Mutating a minibinder against a heavy-metal resistance protein

The target is a heavy-metal resistance protein from Tepidimonas taiwanensis, or possibly one domain of it: MVNKEWLFWRTRACALLVASALVSGAQASGLPSAVADESYPIVELMPIVMKHEAELALSPEQSAALVEFRRAAMPKRLALQSEIKQVRAELRQRILDGAAPAQQQALLERWLRAEREHAEMRARCAEFLRTTLTPQQMALVQQRYVESLR

The starting binder has 65 residues: MEKYDNLKVDPYIDSNFLLEFAYFAKDKYPEDKDFTVEKFFEKVKKHLKEGGADGVIAFLLELVK

In silico complex, binder last:
């Protein structure tokens, strides 16, 4: 069953964590994504803004700032996410192969560094939005974000 | 946009990320009047079928260049 508020938020993106879905009792359309998983400490607000642009009534200046932010950030964000995928896969294989402890540790350090940088980029995006949107707009984004987690 | 809720290429490359990427791509290529978010997601699905997650990532990397 799809709740109209859920359609507004498109909150069912990425229903990835089967264990989370079992615990939360998610509906068929509400499979949690890595972003929506309660154990995932990363807050992604830009998709919420894009899904609710009309409701937020962004000024032309705000819209241009968002365009520029996405333009500047996306290449590094994609490269970082690709690196995380590659490092996770390599670490998994090295563990299965019984690679030397130092090699496994080096990959673990790469993975954790990349994950930290990813989280920092997401936090910078949230800070950018907080400084670019009005307090009233930001309050609406936060409300829609929390709704998207359900 | 409902049609895109189930697309998951990788835990960090999900429909929310792909939606944000679609807007980035629209902004980068404003002369392409045929570009829509819907067509972008159809292309992602095609690359996913043809080359898996790596195929999708290669497609996205071409768009950021």
């Amino acid at each position: 069953m799809v709740n109209k508020e859920w359609l507004f938020w498109r909150t069912r993106a990425c229903a990835l964590l089967v264990a989370s879905a079992l615990v939360s009792g998610a509906q068929a359309s509400g499979l949690p994504s890595a972003v929506a998983d309660e154990s995932y400490p990363i807050v992604e607000l830009m998709p919420i803004v894009m899904k609710h642009e009309a409701e937020l009534a962004l000024s032309p200046e705000q819209s241009a700032a968002l365009v520029e932010f996405r333009r500047a950030a996306m290449p590094k964000r994609l490269a970082l996410q690709s690196e995380i995928k590659q490092v996770r896969a390599e670490l998994r294989q090295r563990i299965l192969d019984g690679a030397a402890p130092a090699q496994q540790q080096a990959l673990l350090e790469r993975w954790l560094r990349a994950e930290r940088e990813h989280a920092e980029m997401r936090a910078r995006c949230a800070e950018f939005l907080r400084t670019t949107l009005t307090p009233q707009q930001m309050a609406l984004v936060q409300q829609r974000y929390v709704e998207s987690l359900r | 946009m409902e049609k895109y809720d189930n697309l998951k290429v990788d835990p960090y490359i999900d429909s929310n990320f792909l939606l944000e990427f679609a807007y980035f791509a629209k902004d980068k290529y404003p002369e392409d009047k045929d570009f829509t978010v819907e067509k972008f997601f159809e292309k992602v699905k095609k690359h996913l079928k043809e080359g898996g997650a790596d195929g999708v990532i290669a497609f996205l990397l071409e768009l950021v260049k």

The site is mostly helical. It combines the target's nonpolar Met46, Pro47, Met50, Val67, Met74, Pro75 and Leu78 with many basic residues, including Lys51, Arg70, Arg71, Arg77, Lys85 and Arg88. The binder meets it with its first and third helices and the loop preceding the first.

All structures and binding effects here come from prediction, with nothing measured in a laboratory. Each trial makes one mutation in the incumbent, the best binder so far, and is compared with it.

What does Lys8→Phe do in the binder's loop? Predicted affinity is about the same, and the starting design stays. Neither side chain makes steady contact with the target, which probably explains why trading a charge for a ring matters so little.

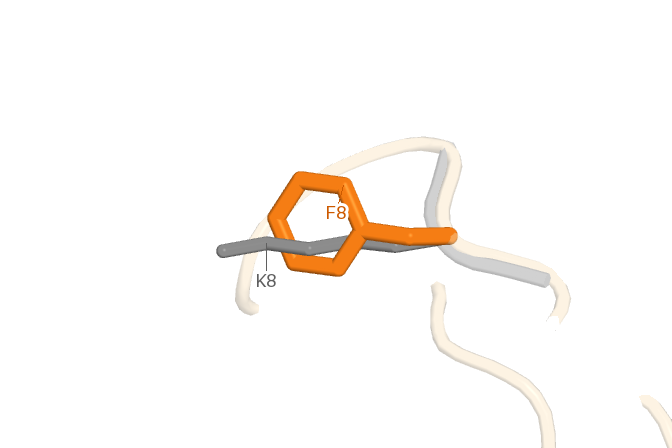
Lys8→Phe, with the old side chain gray and the new one orange; target residues, blue in these close-ups, are too distant to appear here. These views use one predicted model apiece and draw its polar contacts as dashes; only those that persist from model to model count as bonds in the text.

How does Val64→Asn fare in the third helix? The binder is less likely to bind, by the model, so valine stays. Both residues touch the target's Pro75 and Leu78, although the pose shifts. A polar amide probably suits this nonpolar patch less well.

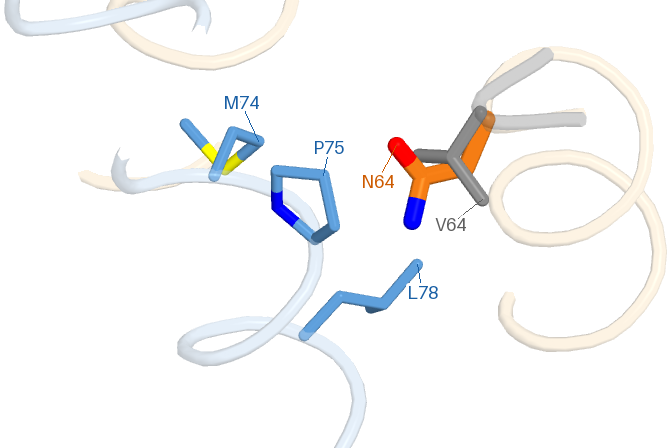
Val64→Asn beside the target's Met74, Pro75 and Leu78.

What follows from Phe21→Glu in the first helix? It is predicted to be severely damaging and is dropped. Glutamate still touches the target's Met74, but puts a charge where a greasy ring lay, a likely cost. As the pose shifts, the binder's Phe17 also loses Met74.

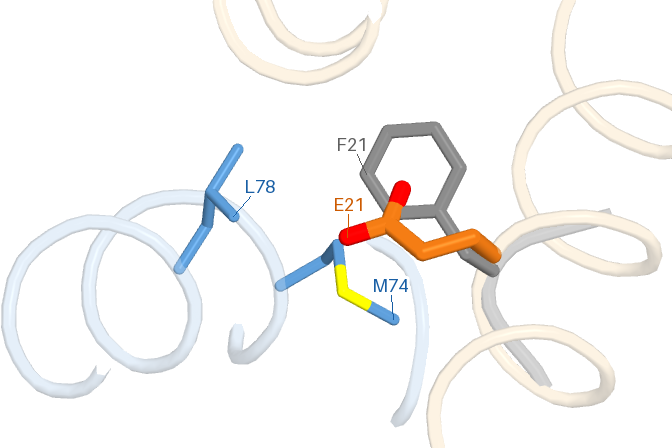
Phe21→Glu near the target's Met74 and Leu78.

What happens with Pro11→Asp in the loop? Predicted affinity is higher, and this becomes the incumbent. Proline only grazes the target's Arg88, whereas aspartate forms a salt bridge with it. The binder's Asp10 gives up its own bridge to Arg88, so the gain may reflect a better-placed charge pair.

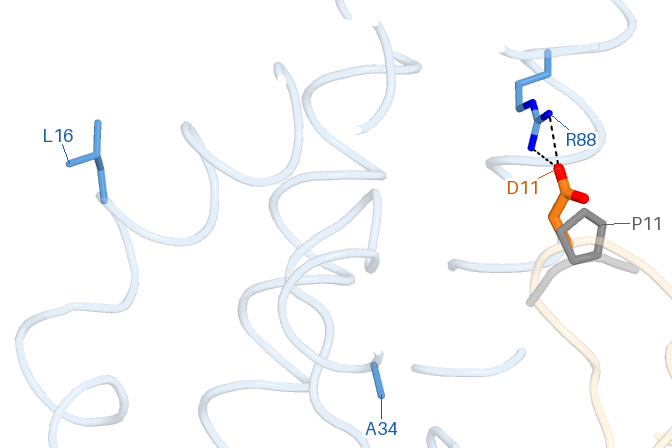
Pro11→Asp with the target's Arg88, Leu16 and Ala34.

How does the third helix respond to Leu60→Val? The predicted effect is negative, and leucine is kept. Either residue rests against the target's Leu78, but the pose shifts and the binder's Ile57 loses the target's Lys85. Shorter, branched valine may fill the space less well, and generally favors helices less.

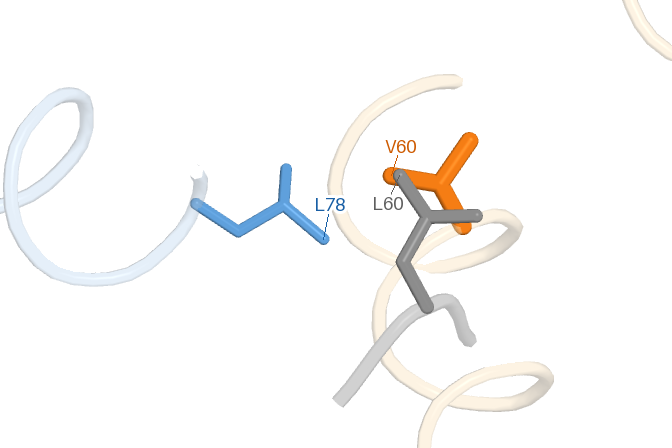
Leu60→Val next to the target's Leu78.

What comes of Tyr12→Trp in the loop? Predicted affinity is much lower, so the incumbent stands. Tyrosine touches the target's Gln81, Ile84 and His118, and hydrogen-bonds to Glu115 and, through the backbone, to Gln81. Tryptophan loses those bonds and lies against Leu78 and Gln81 in a shifted pose, suggesting that the larger ring is hard to accommodate.

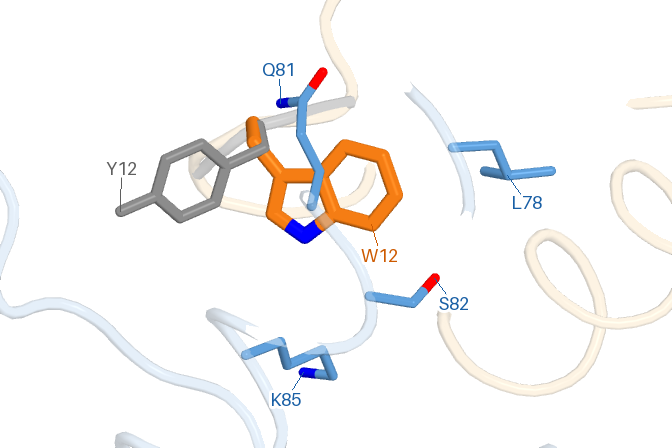
Tyr12→Trp with the target's Leu78, Gln81, Ser82 and Lys85.

And Leu61→Tyr, in the third helix? It is predicted to be tolerated but brings no clear gain, so it is not carried forward. Tyrosine keeps leucine's contact with the target's Leu78, and there seems to be room for its ring.

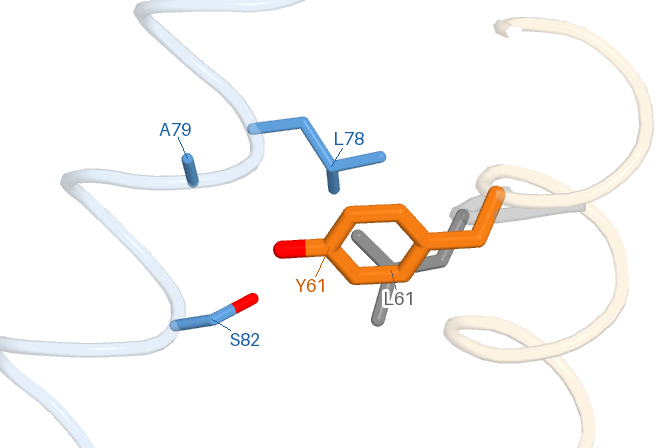
Leu61→Tyr near the target's Leu78, Ala79 and Ser82.

What does Asp27→Phe do in the first helix? The binder is far less likely to bind, by the model, and aspartate stays. Aspartate touches the target's Val67 and forms a salt bridge with Arg70, which phenylalanine cannot do. That loss is a plausible cause, though the variant has no reliable pose to inspect.

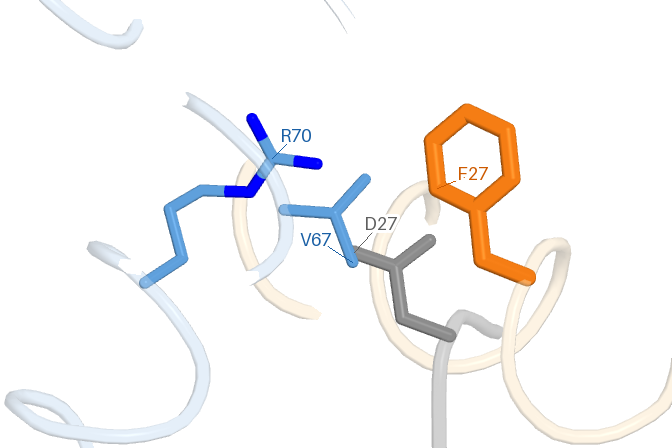
Asp27→Phe with the target's Val67 and Arg70.

How does Glu20→Tyr turn out, in the same helix? The predicted effect is strongly negative, and the mutation is discarded. Glutamate lies against the target's Met46, Met50 and Met74 and pairs with Arg77 and Arg122, despite the like charge of nearby Glu44. The variant's placement is uncertain, but a bulky neutral ring would forfeit those salt bridges.

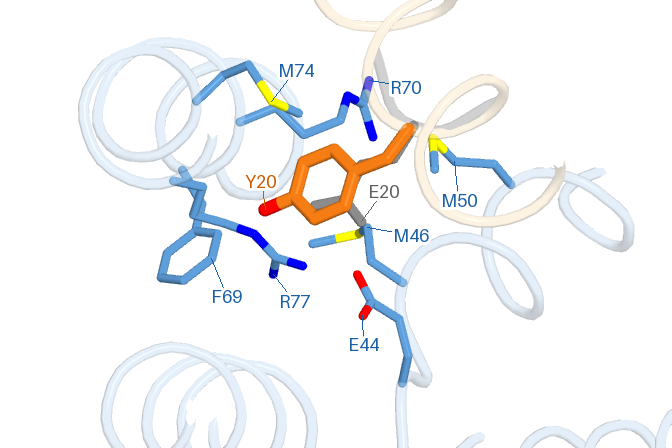
Glu20→Tyr among target residues including Met46, Met50, Met74 and Arg77.

What about Phe24→Leu, one turn along? Predicted affinity is far lower, so phenylalanine remains. Its ring sits against the target's Arg71 and Met74, while the leucine variant cannot be placed with confidence. Being hydrophobic is apparently not enough here.

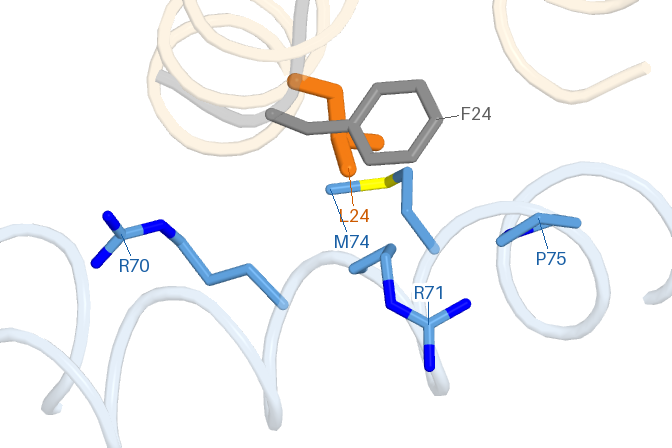
Phe24→Leu laid onto the incumbent's pose, near the target's Arg71 and Met74.

Where does Tyr23→Glu lead, next door? It is predicted to be highly damaging and is set aside. Tyrosine covers the target's Met50, Glu53 and Arg70. Glutamate forms a salt bridge with Arg70, but in a different pose, where it touches the target's Trp6. The new charge pair seems a poor substitute for the ring's packing.

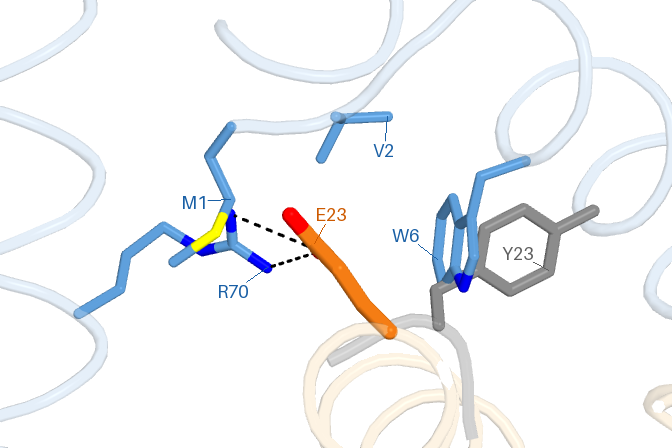
Tyr23→Glu with the target's Trp6 and Arg70.

What is the effect of Phe17→Met, early in that helix? By the model, the binder is much less likely to bind, and the incumbent holds. Phenylalanine spans the target's Met74, Arg77, Leu78 and Gln81. Methionine keeps Arg77 and Gln81 but loses the nonpolar partners, which probably accounts for the drop.

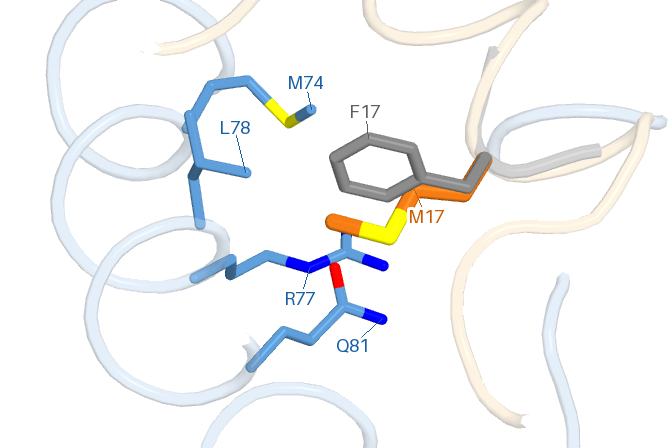
Phe17→Met with the target's Met74, Arg77, Leu78 and Gln81.

Back in the loop, what does Tyr12→Gly do? It is predicted to be advantageous and joins Asp11 in a new incumbent. Glycine gives up tyrosine's packing and hydrogen bonds and only brushes the target's Gln81. In the shifted pose, however, the binder's Asp11 nestles against the target's Arg88, and its Ile13 reaches Gln81. Taken with the tryptophan result, this suggests that a small, flexible residue lets the loop settle better.

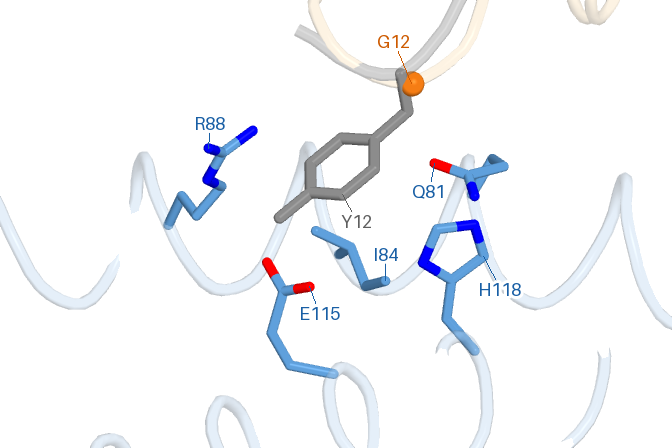
Tyr12→Gly with the target's Gln81, Ile84, Arg88, Glu115 and His118.

How does this incumbent take Phe24→Asp? The predicted effect is sharply negative, and the mutation is dropped. No dependable pose emerges. Although the target's Arg71 offers an opposite charge, aspartate presumably cannot replace the ring's packing against it and Met74.

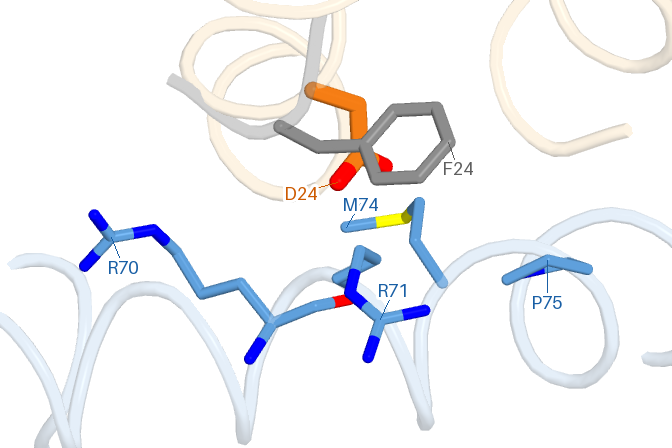
Phe24→Asp laid onto the incumbent's pose, near the target's Arg71 and Met74.

And Phe24→Met? Predicted affinity is much lower, so phenylalanine stays. Methionine holds the target's Met74 but loses Arg71, and the shifted pose breaks the bridge between the binder's Asp11 and the target's Arg88. With leucine and aspartate also faring poorly, this position seems to need a broad, flat ring.

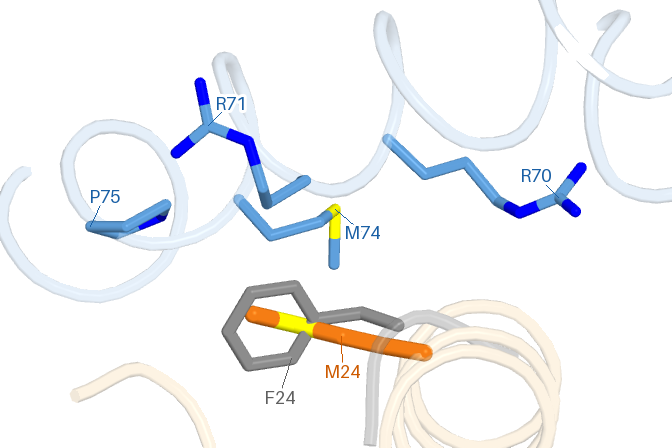
Phe24→Met with the target's Arg70, Arg71, Met74 and Pro75.

What does Leu19→Phe bring to the first helix? The binder is less likely to bind, by the model, and leucine is retained. Both side chains lie against the target's Met50 and Lys51, so the contacts do not explain the difference.

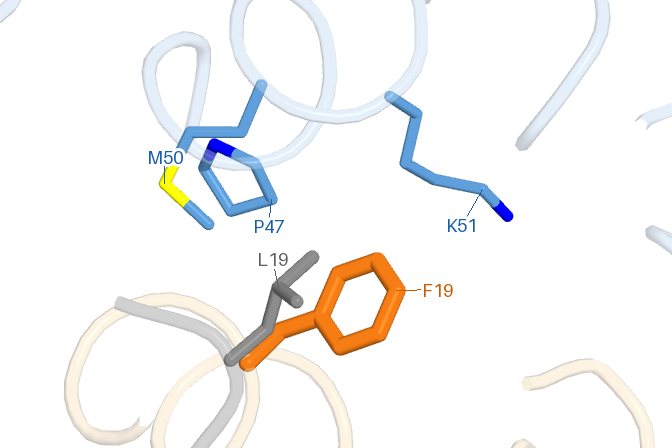
Leu19→Phe beside the target's Pro47, Met50 and Lys51.

The best design overall carries Pro11→Asp and Tyr12→Gly. It has a confidently modelled interface and much higher predicted affinity than the start: MEKYDNLKVDDGIDSNFLLEFAYFAKDKYPEDKDFTVEKFFEKVKKHLKEGGADGVIAFLLELVK

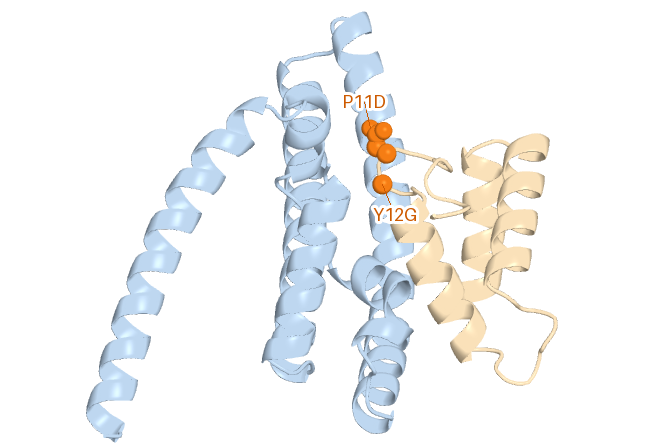
The final complex, with the target pale blue, the binder pale orange and the side chains that differ from the start as orange spheres.

The predictions favor a binder with an aromatic core: Phe17, Phe21 and Phe24 around the target's Met74, and Tyr23 over its Met50 and Arg70. They also favor acidic side chains facing target arginines, with the binder's Asp11 at Arg88, Glu20 at Arg77 and Arg122, and Asp27 at Arg70.

Nonpolar residues complete the modelled interface. The binder's Leu19 meets the target's Met50, while its Leu60 and Val64 cover the patch formed by the target's Leu78 and Pro75. Binder position 61 accepts leucine or tyrosine, and position 12 does best with glycine among the residues tried.

By the model, the things to avoid are replacing the core rings with acidic or nonaromatic side chains, swapping Glu20 or Asp27 for rings, enlarging positions 12 or 19, shortening Leu60 and making position 64 polar.